# Substitutions in a nanobody against a PadR-like regulator

The target is a bacterial transcriptional regulator of the PadR-like family.

Target sequence: MATKALIAASTKPMVLSILSYGENYGYNIIQEVERMSGGELQWTDAMLYPVLKRMEKEKLISSRWVKTESGRKRKYYKITDTGRAKLTEEKTQWLNVNTIFESLWGNQDRLSLTEIQIPIQ

Starting nanobody, numbered sequentially along the chain: QVQLVESGGGLVQPGGSLRLSCAASRSFDNDEYVGWYRQAPGKERESVASHTQYRPPIYADSVKGRFTISRDNAKNTVYLQMNSLKPEDTAVYYCTTPDDEKERLSWGQGTQVTVSS

Co-folded model of the target and the binder:
């Protein structure tokens, strides 16, 4: 059901939310989004890594390289104080839109049993 | 860089079983997700299974209960046990690992699985 536009608009707040719980690396973020969305959101590396790069440029997140036990380099991302402020702003905006929809659809629910053909504009 | 080599594909009858292997040129870290993807003719690649030592595996709904991902770190190998195979499981199967330096997943060359009578 999620359109490209809705996915694009929600990616930044989702990344910030995940990183607010702790540092994470790119592919794990992809997997956690798939897990918590019940498979509805199957992000790709081609989609996520450019977003992470942009968020780092915006100082919303920072990164560090870690040498793993296997000797490879892994990039961990961490939310910044600026990123936490942005997350709070994003939460407010999304909840405000949701509240408006709930008001419209809540009233619609009470009316829709008897007035389903009346357009709401 | 890392090389991933899939094997164990082949032709099998519906209801049959296959075990795919993915040999890596390096060891896997415990917190590393290793995944299996597949691509059927004319379709996009899709996730089949992924695994890390810290969480239960993730499976596509179409394979739950039939497929099992596992790994043997001593052999640098990841497995996909495929049971109760159906014609719609026909695809090229790929294993993957993250490559953060290149900002992408690393992929093997794939192994063909064909399920037909």

The structures and binding effects below come from computation, so they are plausible estimates rather than measurements.

## CDR2 and the acidic stretch of CDR3

Does Arg55 to Gln, in the binder's CDR2, improve binding, or is it a liability?

Prediction: It's a liability. Arg55 forms a salt bridge with the target's Glu32 and rests against its Arg35, despite their like charges. Gln offers only a hydrogen bond to that Glu32, which apparently does not compensate.

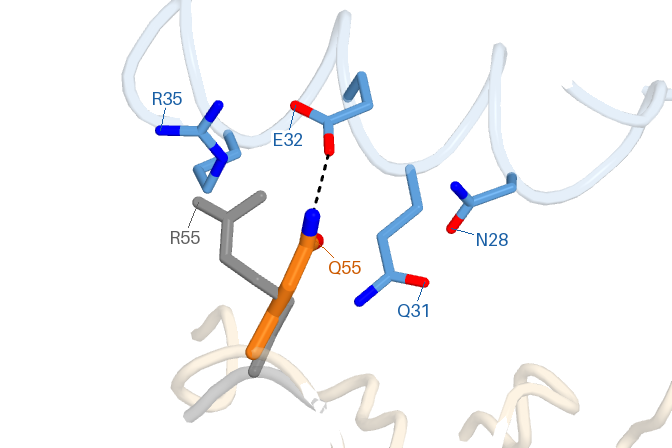
Arg55 to Gln near Glu32 and Arg35, with the old side chain gray, the new one orange and target residues blue. Dashes in these pictures mark polar contacts in a single prediction; the description keeps to bonds found in a majority of the models.

Is binding impaired by Asp100 to Ser in CDR3?

Prediction: Yes, severely. Asp100 hydrogen-bonds to the target's Tyr49 and Lys75 backbone and lies against Trp65, Arg74 and Lys75. With Ser, no reliable complex emerges, suggesting that a short, neutral hydroxyl cannot replace a carboxylate beside this basic strand.

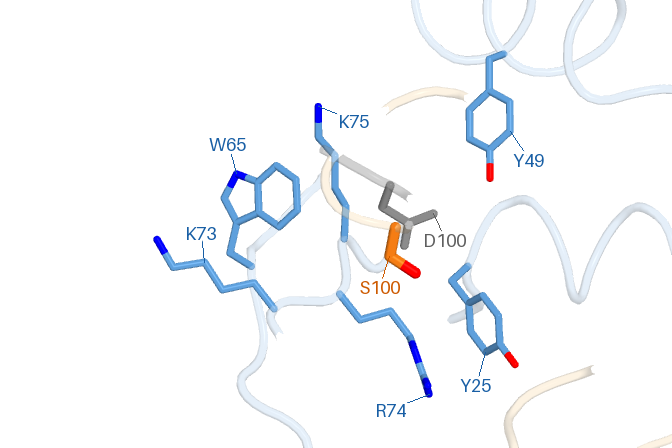
Asp100 to Ser, with the target's Tyr49, Trp65, Arg74 and Lys75.

Will the target be bound less tightly after Arg55 to Ser?

Prediction: Yes, less tightly. Ser gives up the salt bridge to the target's Glu32 and only grazes Arg35. Like Gln, it seems to gain too little in exchange.

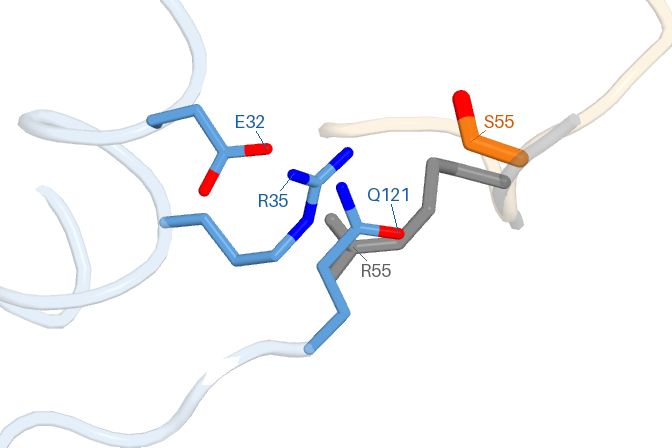
Arg55 to Ser beside the target's Glu32 and Arg35.

Does pairing Ser27 to Thr in CDR1 with Arg55 to Gln favor binding or disfavor it?

Prediction: It disfavors it. Ser27 brushes the target's Ser70, while Thr makes no lasting contact. Gln55 leans on the target's Arg35 without bridging to Glu32, and Asp100 loses its contacts with the target's Tyr49 and Trp65. Gln55 already fares worse alone, so the effect of Thr27 is unclear.

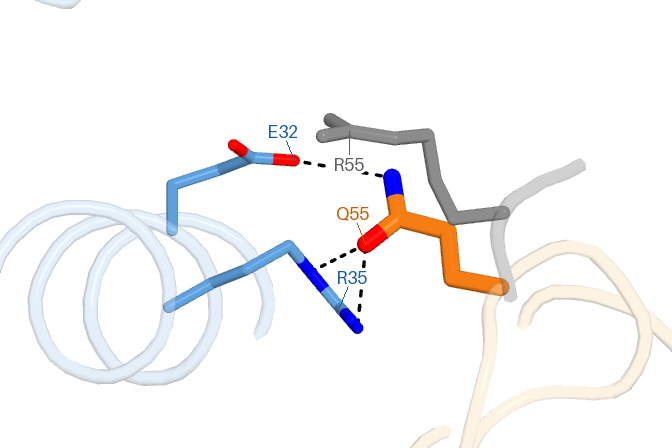
Arg55 to Gln in the double variant, with the target's Glu32 and Arg35.

Is the Glu103 to Gly variant, in CDR3, worth pursuing for binding?

Prediction: No, it binds far worse. Glu103 lies against the target's Tyr49 and pairs with Lys53. Gly can do neither and may also loosen the loop, and the binder's placement becomes uncertain.

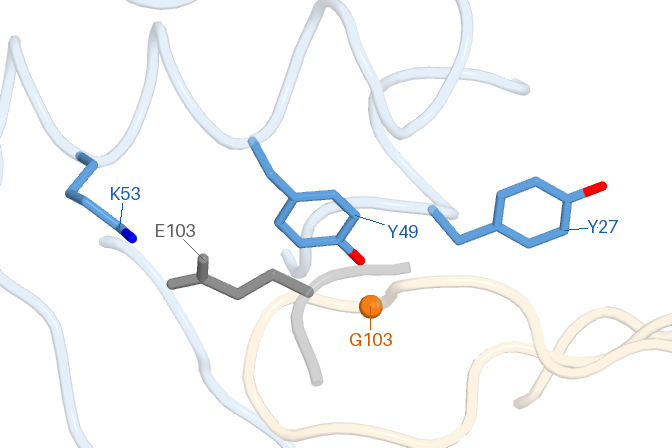
Glu103 to Gly, overlaid on the earlier design's pose, near the target's Tyr49 and Lys53.

## Around the target's Tyr25 and the following helix

Is the Ile58 to Leu variant, in CDR2, an improvement over the running best for binding the target?

Prediction: Yes, an improvement. Both side chains nestle against Gln31, Glu34 and Arg35 on a target helix, where these polar residues have carbon-rich stems. The partners are unchanged, so the contacts do not explain the gain. Leu58 is carried forward.

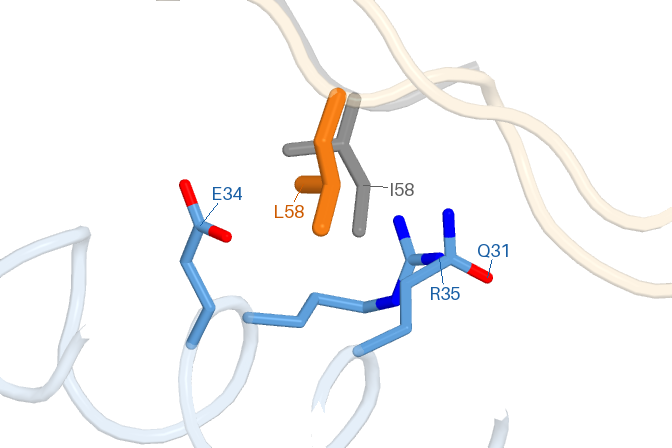
Ile58 to Leu against the target's Gln31, Glu34 and Arg35.

Does Asp31 to Tyr in CDR1 help binding, or is it a liability?

Prediction: It's a serious liability. Asp31 makes a salt bridge with the target's Arg74, and its backbone hydrogen-bonds to Tyr25. Tyr removes the charge and adds a bulky ring, either of which could explain why no convincing binding mode remains.

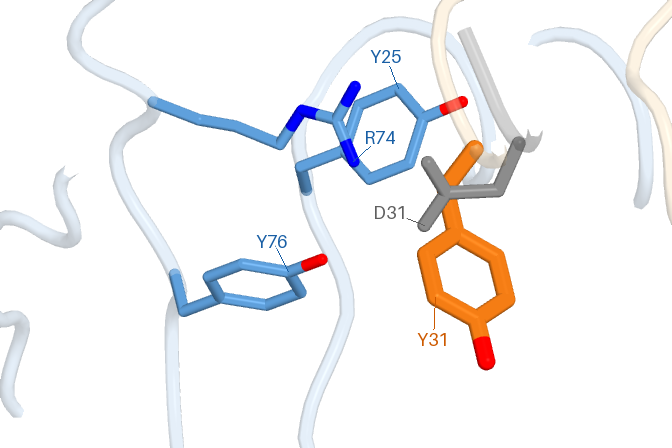
Asp31 to Tyr, overlaid on the earlier design's pose, with the target's Tyr25, Arg74 and Tyr76.

Is binding impaired by Leu58 to Asn?

Prediction: Yes, greatly. Where Leu sits against the target's Gln31, Glu34 and Arg35, Asn only skims Gln31 and Arg35. The backbone hydrogen bond from nearby Pro56 to that Arg35 also disappears. Asn is close to Leu in size, so this patch probably needs a nonpolar surface.

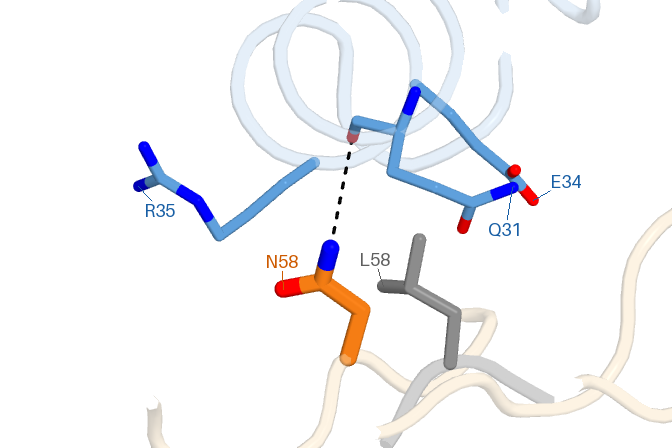
Leu58 to Asn facing the target's Gln31, Glu34 and Arg35.

Will the target be held less tightly after Leu105 to Phe in CDR3?

Prediction: Yes, less tightly. Phe retains Leu's contact with the target's Tyr27 and backbone hydrogen bond to Asp45, and adds packing on Ile30 and Asp45. However, the binder's Tyr33 loses its backbone bond to the target's Tyr25, and Leu58 leaves Gln31. The larger ring may fit at its neighbors' expense.

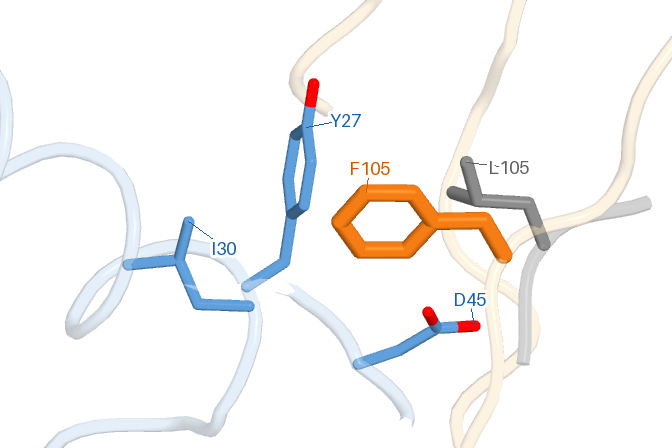
Leu105 to Phe among the target's Tyr27, Ile30 and Asp45.

Does Arg55 to Gly favor binding or disfavor it?

Prediction: Neither, it seems. The salt bridge to the target's Glu32 goes, and Gly hardly reaches Arg35. Meanwhile, the binder's Thr52 gains packing and a hydrogen bond with the target's Asn28, and Ser27 bonds to Ser70. These gains, absent with Gln or Ser, may offset the loss. The running best keeps Arg55.

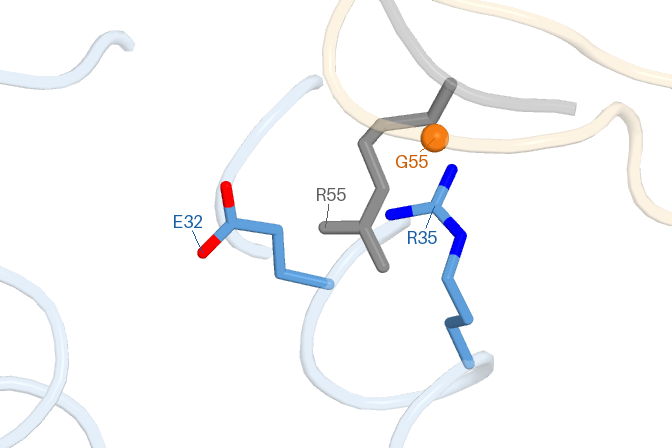
Arg55 to Gly near the target's Glu32 and Arg35.

Is the Tyr33 to Arg variant, in CDR1, worth pursuing for binding?

Prediction: Yes, it binds better. In the running best, Tyr33 touches the target's Tyr27 and bonds through its backbone to Tyr25. Arg keeps both contacts, extends along Asn28 and Gln31, and hydrogen-bonds to Asn28. A long stem with a polar tip seems well matched to this surface. Arg33 is carried forward.

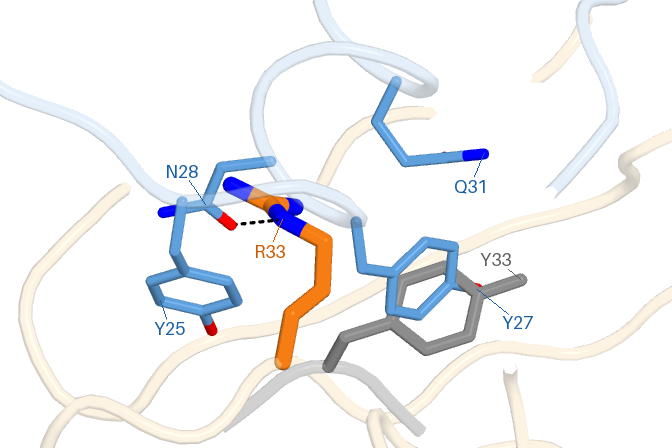
Tyr33 to Arg with the target's Tyr25, Tyr27, Asn28 and Gln31.

Is the Arg33 to Ile variant an improvement over the running best?

Prediction: No, it's a step backward for binding. Ile covers the target's Tyr25, Tyr27, Asn28 and Gln31, but lacks Arg's hydrogen bonds to Asn28 and Tyr25. Packing alone appears insufficient here.

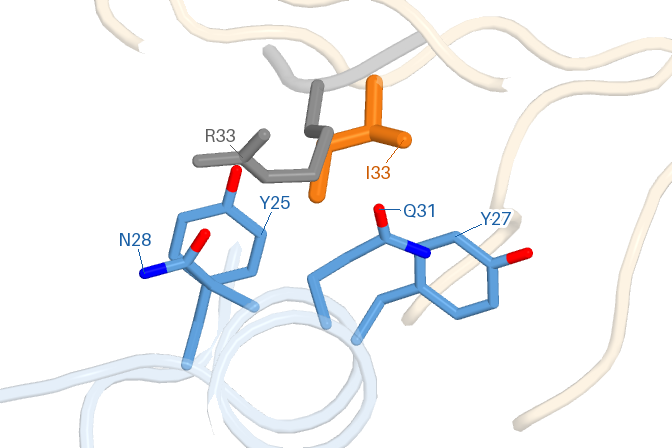
Arg33 to Ile with the target's Tyr25, Tyr27, Asn28 and Gln31.

## Along CDR1, the edge of CDR2 and CDR3

Does Arg26 to Asp in CDR1, together with Leu58 to Ile, improve binding, or is it a liability?

Prediction: It improves binding. Arg26 presses against the target's Arg72, positive beside positive, whereas Asp only brushes Arg72 and Ser70. The binder's Val2 and the backbone of Ser27 now engage that Arg72. Ile58 meets the target's Gln31 and Arg35 as Leu does. Relief of repulsion is a plausible cause, but Asp26 is not tested alone. Both substitutions are carried forward.

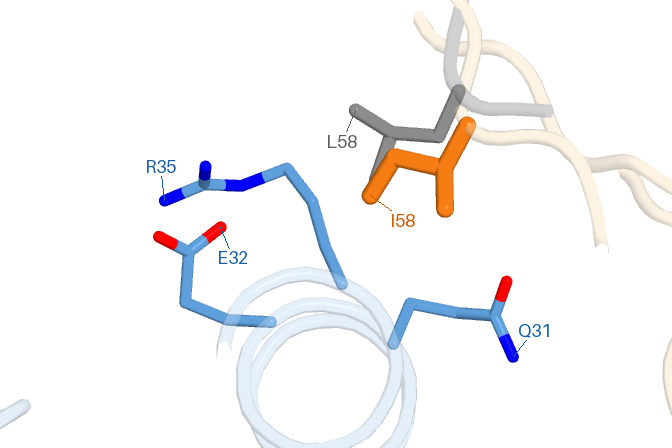
Leu58 to Ile in the double variant, with the target's Gln31 and Arg35.

Is binding impaired by Arg104 to Pro in CDR3?

Prediction: Yes, badly, with no dependable fit to the target. Arg104 has only glancing contact with the target's Asp45 and Tyr49, so lost contacts explain little. Pro restricts the backbone and may misplace the neighboring Glu103 and Leu105.

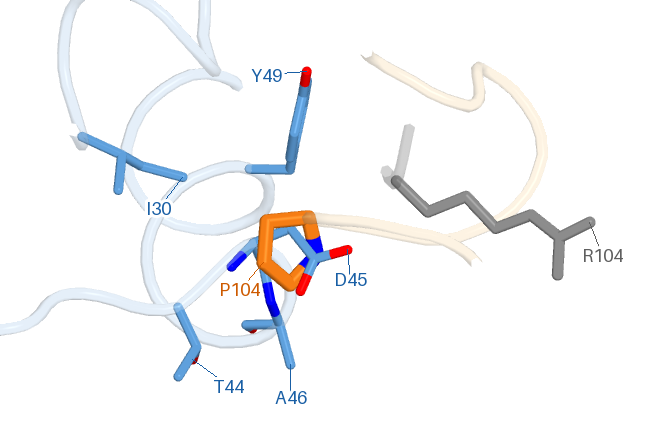
Arg104 to Pro, overlaid on the earlier design's pose, near the target's Asp45 and Tyr49.

Will the target be bound less tightly after Gly35 to Asp in CDR1 plus Arg104 to Tyr?

Prediction: Yes, much less tightly, and the arrangement of the complex is left in doubt. Gly35 lies just within reach of the target's Tyr27, and Arg104 skims Asp45 and Tyr49. Asp may crowd a tight space or Tyr may disturb CDR3, but their effects cannot be separated.

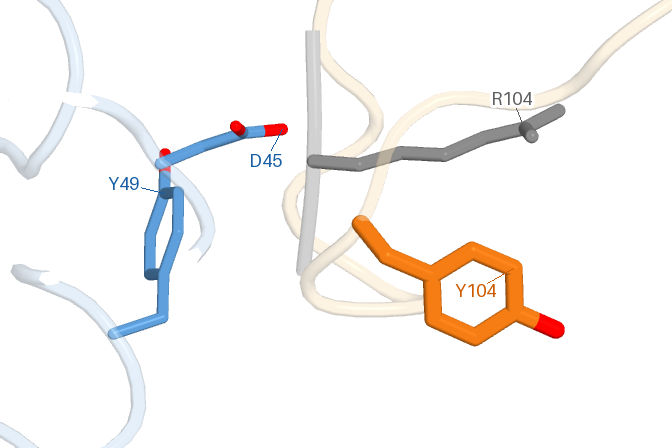
Arg104 to Tyr in the double variant, beside the target's Asp45 and Tyr49.

Does Glu32 to Ala, in the binder's CDR1, favor binding or disfavor it?

Prediction: It disfavors it. This Glu forms salt bridges with the target's Arg72 and Arg74, whereas Ala scarcely reaches Arg74 and Tyr25. The binder's Asp26 picks up a salt bridge to Arg72, apparently too little to replace an acid that serves both arginines.

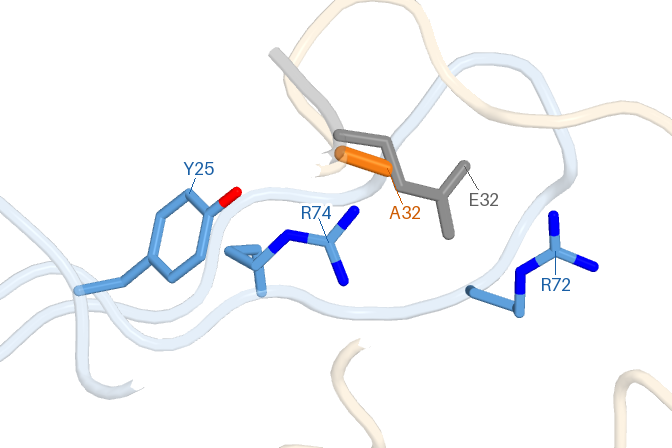
Glu32 to Ala near the target's Tyr25, Arg72 and Arg74.

Is the Leu105 to Arg variant worth pursuing for binding?

Prediction: No, it binds far worse. Leu lies against the target's Tyr27 and Asp45. Arg still touches Tyr27 and makes backbone hydrogen bonds to both, but stops packing on Asp45 and forms no salt bridge with it. The binder shifts, and its Asp31 loses a hydrogen bond to the target's Tyr76. Taken with Phe, this suggests a site suited to a moderately sized aliphatic residue.

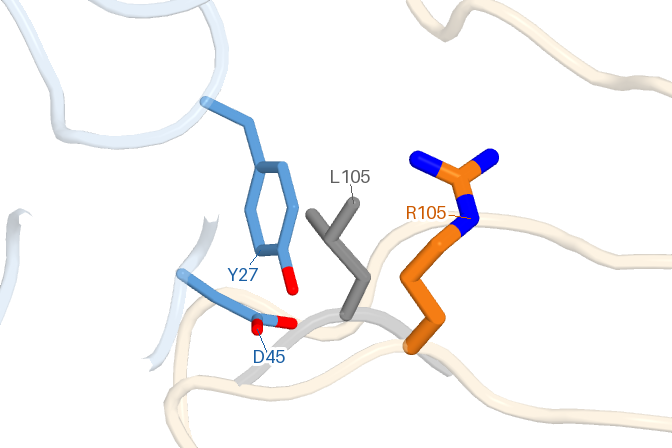
Leu105 to Arg beside the target's Tyr27 and Asp45.

Is the Ile58 to Val variant an improvement over the running best for binding?

Prediction: No, it's on par. The shorter Val stays on the target's Arg35 but lets go of Gln31, while the binder's Ser47 gains a hydrogen bond to Glu34. Nonpolar character seems to matter more here than exact length. The running best keeps Ile58.

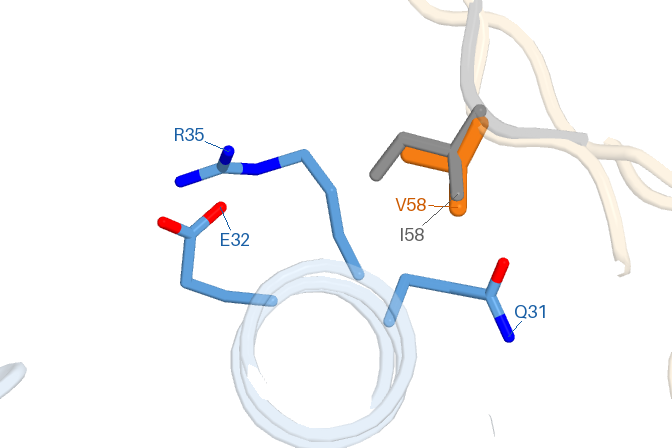
Ile58 to Val near the target's Gln31 and Arg35.

Does Gly35 to Leu, combined with Glu101 to Gln in CDR3, improve binding, or is it a liability?

Prediction: It's a major liability. Unlike Gly, Leu35 reaches the target's Gln31, but the binder's Ser47 and Ser50 lose contacts with that residue, and Tyr37 leaves the target's Tyr27. Gln101 keeps Glu's contact with the target's Trp65 but drops Lys73. Crowding, lost charge or both could be responsible.

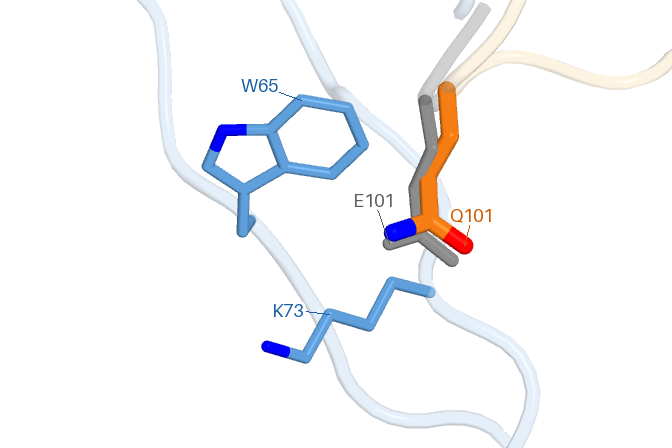
Glu101 to Gln in the double variant, with the target's Trp65 and Lys73.

## What the target wants from a binder

The best design carries Arg26 to Asp and Tyr33 to Arg, with position 58 back at Ile. It is predicted to bind far better than the starting nanobody, through a confidently modelled interface.

Final sequence: QVQLVESGGGLVQPGGSLRLSCAASDSFDNDERVGWYRQAPGKERESVASHTQYRPPIYADSVKGRFTISRDNAKNTVYLQMNSLKPEDTAVYYCTTPDDEKERLSWGQGTQVTVSS

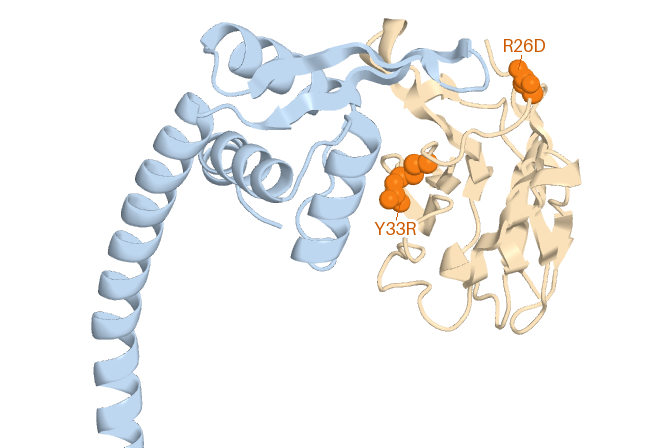
The final complex, with the target pale blue, the binder pale orange and side chains that differ from the start as orange spheres.

The predictions favor acidic binder residues facing the target's basic strand, Arg72 through Lys75, and its Lys53. Asp31, Asp100 and Glu103 are especially sensitive to the replacements tried, and the binder's Glu32 also contributes. Asp29 forms salt bridges here too, but is never varied. Avoiding positive charge at position 26 looks sensible, though that evidence comes from a double substitution.

Along the target's helix from Tyr27 to Arg35, the predictions favor Arg at binder position 33, where it both packs and hydrogen-bonds, an aliphatic Ile, Leu or Val at 58, and Leu at 105. Position 55 does better with Arg than with Gln or Ser, although Gly is tolerated.

They argue against Asn at 58, Phe or Arg at 105, and Pro at 104. Enlarging Gly35 also looks risky, although both variants that do so carry another substitution. A new local contact is of little use when the surrounding ones give way.